Scientist: The target is serralysin from Cyanophyceae: MTSSLLSILPVVDDVLFDFAQSDSFWANLETAFGTSYDVVKATELRQQWKSRNFSQLPPIEVLSDEVLGTANGAYSSSKNKIYLSASFLNTASSASIINVILEEIGHYVDAQINQVDSAGDEGAIFAELVQGNSLDVATLDALRGENDQTTIIINGESIQVEQADFTGTPGNDNITGTSGDDNISGLDGNDTLSGLGGKR

The starting nanobody, numbered sequentially along its chain, is: EVQLVESGGGLVQPGGSLTLSCAASGFKNPRLIAAWYRQAPGKKRELVAGITLAGTASYMDSVKGRFTISRDNAKNSVYLQMNSLRAEDTAVYYCAASGVGPGGEDYWGQGTLVTVSS

Colleague: All structures and binding effects here are computed predictions, with nothing measured at the bench.

Scientist: What does Gly50Gln do in the binder's CDR2? The glycine just grazes target Val39 and Val40.

Colleague: It is predicted to be very harmful, so the starting design remains the running best. No reliable bound arrangement emerges. Glycine probably lets the surfaces approach too closely to leave room for a glutamine side chain.

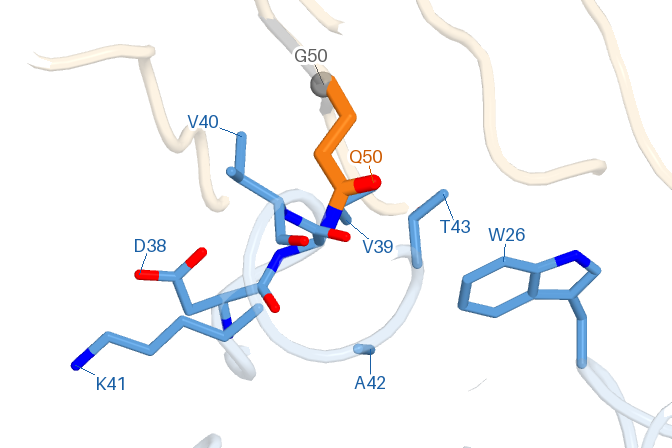
Gly50Gln is overlaid on the earlier pose near target Val39 and Val40, with the old residue gray, the new one orange and target residues blue. Only one of the repeated predictions is pictured each time, with dashes for its possible hydrogen bonds; the description keeps to bonds found in a majority of the models.

Scientist: And Ala54His in CDR2, where alanine lightly brushes target Thr35?

Colleague: That is predicted to be harmless but no improvement, so alanine stays. Histidine rests against Thr35, and binder Thr56 gains a hydrogen bond to that residue's backbone, while binder Ile33 loses its packing on target Val39. The gains and the loss may cancel.

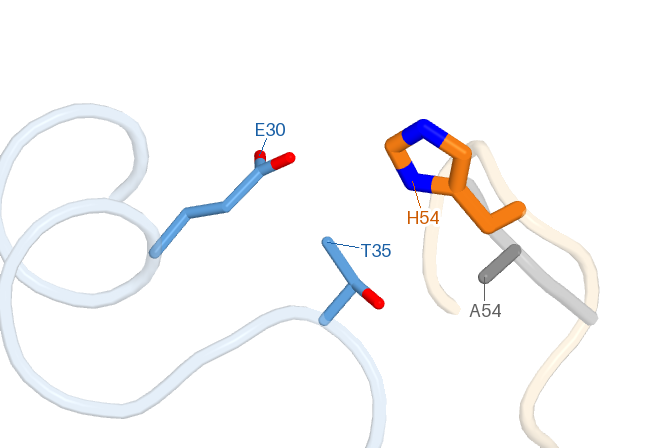
Ala54His is shown with target Glu30 and Thr35.

Scientist: In CDR1, Ile33 lies against target Trp26 and Val39. How does Ile33Val fare?

Colleague: This variant is expected to be a much stronger binder and becomes the running best. Valine keeps the Trp26 contact but gives up Val39. Binder Leu53 now meets target Trp26 and Glu30, and binder Ala54 meets target Thr35, although binder Ser58 loses a hydrogen bond to the backbone of target Val40. Trimming one carbon may let CDR2 settle closer while preserving a nonpolar partner for the tryptophan on the target's helix.

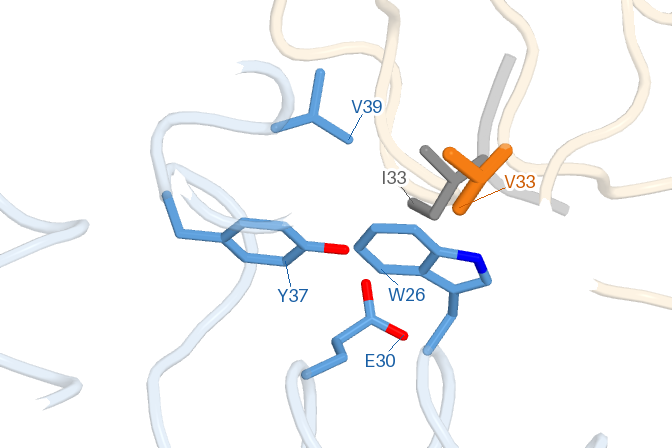
Ile33Val appears among target Trp26, Glu30, Tyr37 and Val39.

Scientist: What about Val33Gln together with Ile51Val? Val33 contacts target Trp26, while Ile51 in CDR2 only skims target Val39.

Colleague: The pair is predicted to be very harmful, and neither change is kept. There is no trustworthy pose to inspect. A polar amide may suit the tryptophan's ring poorly, but its effect cannot be separated from that of Ile51Val.

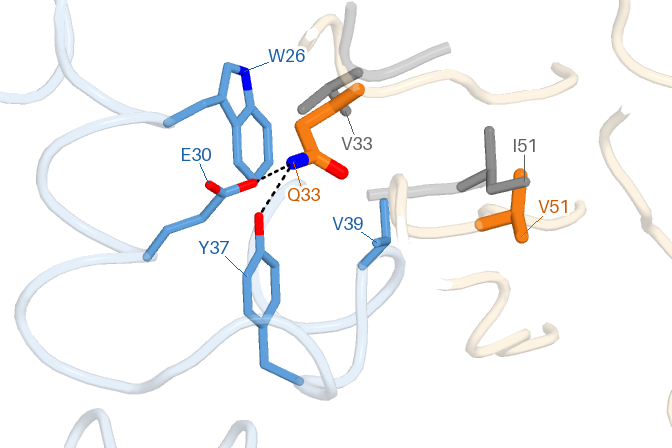
Val33Gln and Ile51Val are drawn with target Trp26, Glu30, Tyr37 and Val39.

Scientist: How about Val33Ala, shortening the side chain that meets target Trp26?

Colleague: A much weaker binder than the running best is expected, and its placement on the target is uncertain. A single methyl group probably covers too little of the ring.

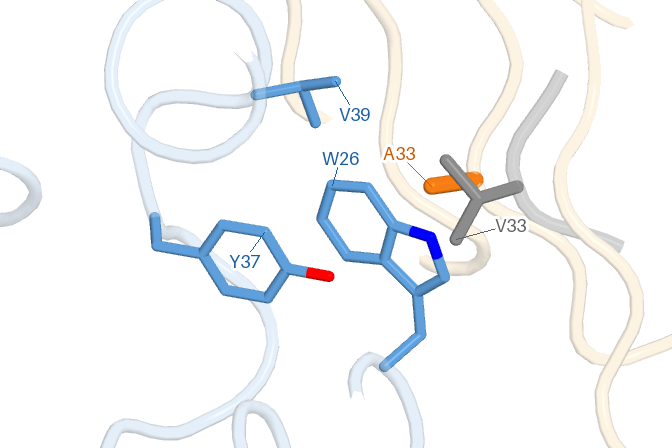
Val33Ala is shown beside target Trp26, Tyr37 and Val39.

Scientist: And Val33Phe, replacing that same Trp26 partner with an aromatic residue?

Colleague: This too is predicted to be very harmful, so valine stays. No dependable complex results. Given that isoleucine also does worse than valine, the space seems too tight for a phenyl ring.

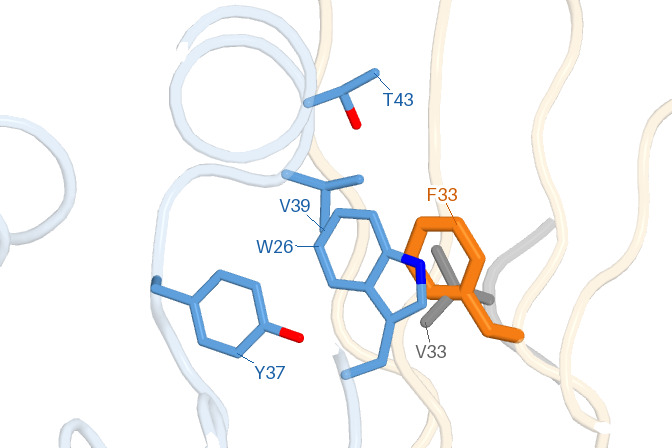
Val33Phe appears with target Trp26, Tyr37, Val39 and Thr43.

Scientist: Thr56 in CDR2 hydrogen-bonds to the backbone of target Thr35 and leans on target Ser36. What does Thr56Val do?

Colleague: The variant is expected to be a weaker binder and is set aside. Valine retains the Ser36 contact but loses the hydrogen bond. Since the two side chains have nearly the same shape, the hydroxyl is probably what matters against this target loop.

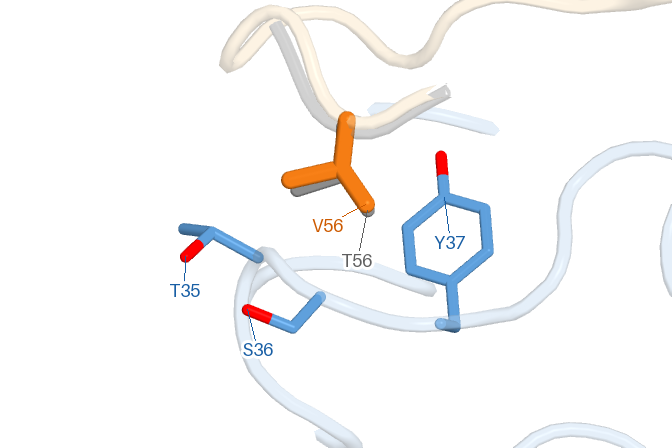
Thr56Val is drawn alongside target Thr35, Ser36 and Tyr37.

Scientist: Binder Ala54 now sits against target Thr35. What happens with Ala54Thr?

Colleague: The change is predicted to be harmful, so alanine remains. Threonine keeps the packing and adds a hydrogen bond to the Thr35 backbone. Binder Val33 gains contact with target Val39, and binder Ser58 recovers its bond to target Val40, but binder Leu53 comes away from target Trp26. That loss may outweigh the gains, though the contacts give no clear explanation.

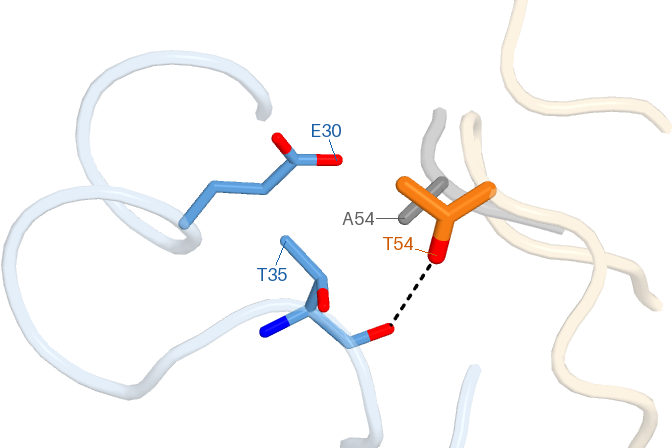
Ala54Thr is shown near target Glu30 and Thr35.

Scientist: What about Ser58His in CDR2? The serine nestles against target Asp38, Val39 and Val40, with a hydrogen bond to the Val39 backbone.

Colleague: It is predicted to be very harmful and is dropped. The binder can no longer be placed with confidence. Serine's small hydroxyl reaches the backbone where a target helix begins, and an imidazole ring probably cannot fit there.

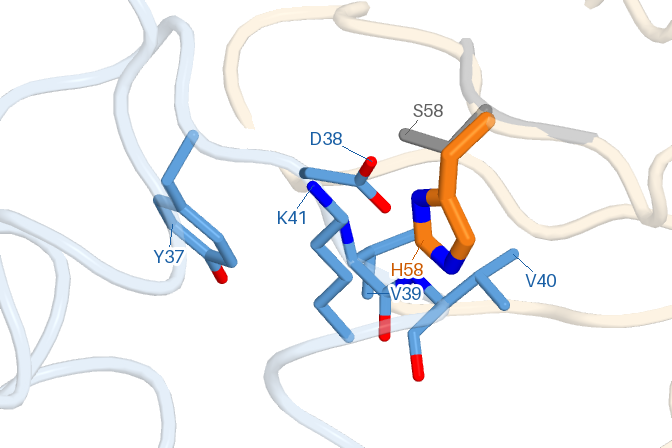
Ser58His is overlaid on the earlier pose beside target Asp38, Val39 and Val40.

Scientist: And Val33Gly, removing the side chain that touches target Trp26?

Colleague: That variant is expected to be a far weaker binder, so valine is retained. It has no convincing docked structure. As with alanine, lost nonpolar contact is a likely cause, and glycine may also loosen CDR1.

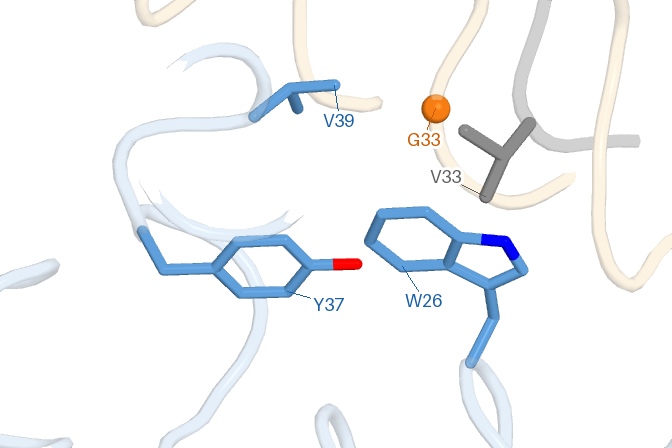
Val33Gly appears with target Trp26, Tyr37 and Val39.

Scientist: Ala57 in CDR2 makes no consistent contact with the target. What does Ala57Gly do?

Colleague: It is predicted to be helpful and joins Val33 in the running best. Glycine has no lasting target contact either. Its neighbor Ser58 gains a hydrogen bond to the backbone of target Val40 while losing packing against that residue, and binder Leu53 loses contact with target Glu30. The benefit may be indirect, with a more flexible backbone letting the serine align better.

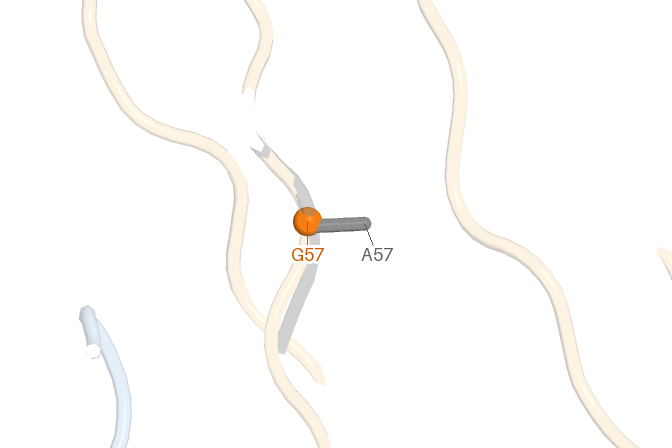
Ala57Gly is shown with no target residue close enough to draw.

Scientist: In CDR3, Gly103 makes glancing contact with target Gln21 and Lys50. How does Gly103Lys compare?

Colleague: A weaker binder is expected, and the glycine stays. Lysine only brushes the same two residues, so the contacts do not explain the result. A positive charge near target Lys50, or reduced freedom in the loop, could be responsible.

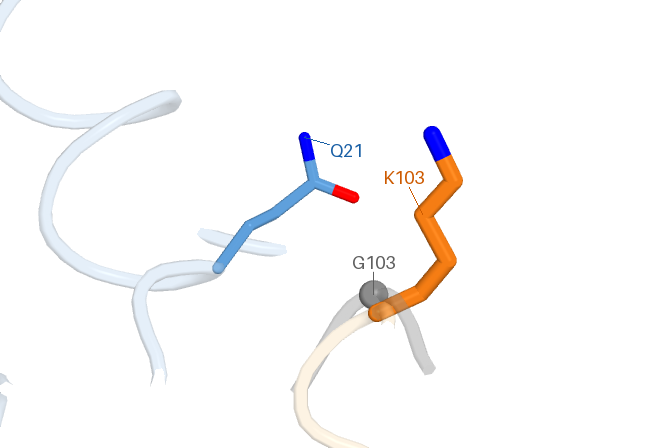
Gly103Lys is drawn with target Gln21.

Scientist: What about Arg31Ile with Ser98Leu? Arg31 in CDR1 has no regular target partner, while Ser98 in CDR3 touches target Trp26 and hydrogen-bonds to it through the binder's backbone.

Colleague: Together they are predicted to be helpful, and both enter the running best. Ile31 still has no regular partner, and Leu98 lies against Trp26 without the hydrogen bond. Binder Leu32 gains contacts with target Trp26 and Ala27. Meanwhile, binder Thr52 leaves target Val39, and the backbones of binder Gly99 and Gly104 lose hydrogen bonds to target Arg46 and Gln21, respectively. More nonpolar cover around the tryptophan may outweigh those losses, but neither change can be credited alone.

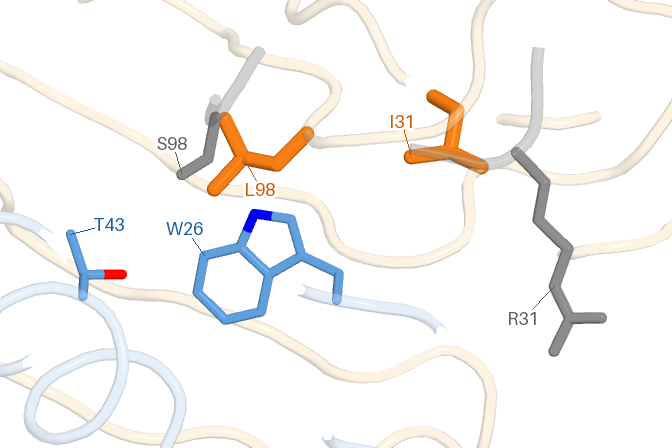
Ser98Leu and Arg31Ile are shown with target Trp26 and Thr43.

Scientist: Thr52 in CDR2 hydrogen-bonds to the backbone of target Thr35 and rests on target Tyr37. What comes of Thr52Leu?

Colleague: It is predicted to be harmless, with no clear gain, so threonine is kept. Leucine gives up the hydrogen bond but spreads across target Thr35, Ser36, Tyr37 and Val39. The broader packing plausibly compensates.

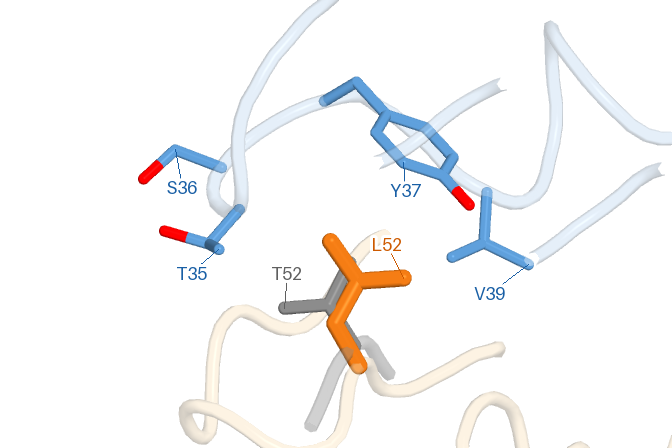
Thr52Leu appears beside target Thr35, Ser36, Tyr37 and Val39.

Scientist: And Ser58Arg with Gly104Glu? Ser58 now hydrogen-bonds to target Asp38 and the backbones of target Val39 and Val40, while Gly104 in CDR3 scarcely reaches target Asp23.

Colleague: This variant is expected to be a much weaker binder, and both changes are discarded. No credible binding pose emerges. Although arginine could in principle pair with aspartate, its bulk probably disrupts the serine's close network, as suspected for histidine. The glutamate may also contribute, perhaps by repelling Asp23.

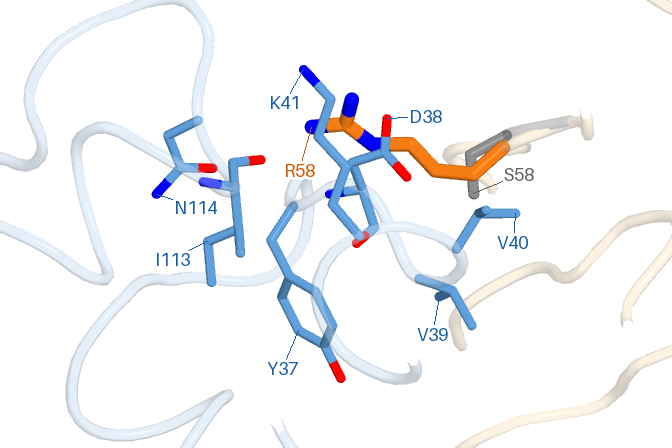
Ser58Arg is overlaid on the earlier pose near target Asp38, Val39 and Val40.

Scientist: Which design comes out best overall?

Colleague: The one carrying Arg31Ile, Ile33Val, Ala57Gly and Ser98Leu. It is expected to be a much stronger binder than the start, and its interface is predicted with confidence.

Its sequence is: EVQLVESGGGLVQPGGSLTLSCAASGFKNPILVAAWYRQAPGKKRELVAGITLAGTGSYMDSVKGRFTISRDNAKNSVYLQMNSLRAEDTAVYYCAALGVGPGGEDYWGQGTLVTVSS

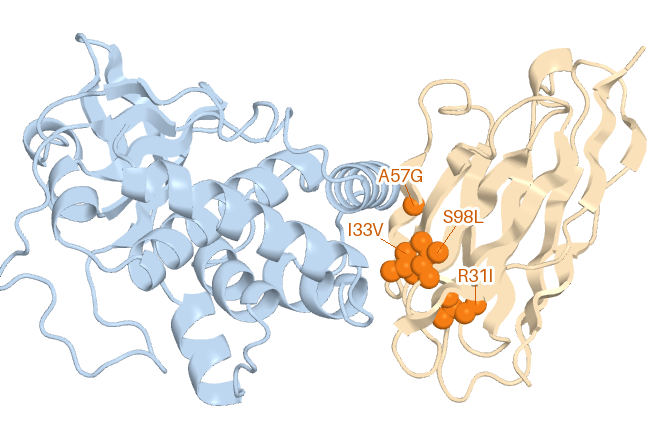
The whole final complex shows the target in pale blue and the binder in pale orange, with side chains that differ from the start as orange spheres.

Scientist: What does this target want from a binder?

Colleague: The predictions favor a nonpolar cluster around target Trp26, supplied by binder Leu32, Val33 and Leu98. Size appears critical at position 33, where valine does far better than isoleucine, phenylalanine, alanine or glycine.

Along the target stretch from Thr35 to Val40, they favor small hydroxyl side chains that can bond to the backbone, especially binder Thr56 and Ser58. Binder position 52 accepts threonine or leucine, position 54 takes alanine or histidine better than threonine, and glycine is preferred over the alternatives tried at 50, 57 and 103. Binder Leu47 in the framework also meets target Val40 and Thr43, and binder Asp106 forms a salt bridge with target Arg46, though no variant tests either position.

The predictions argue against bulk at binder positions 50 and 58, against removing the hydroxyl at 56, and against assuming that an extra hydrogen bond makes a better design.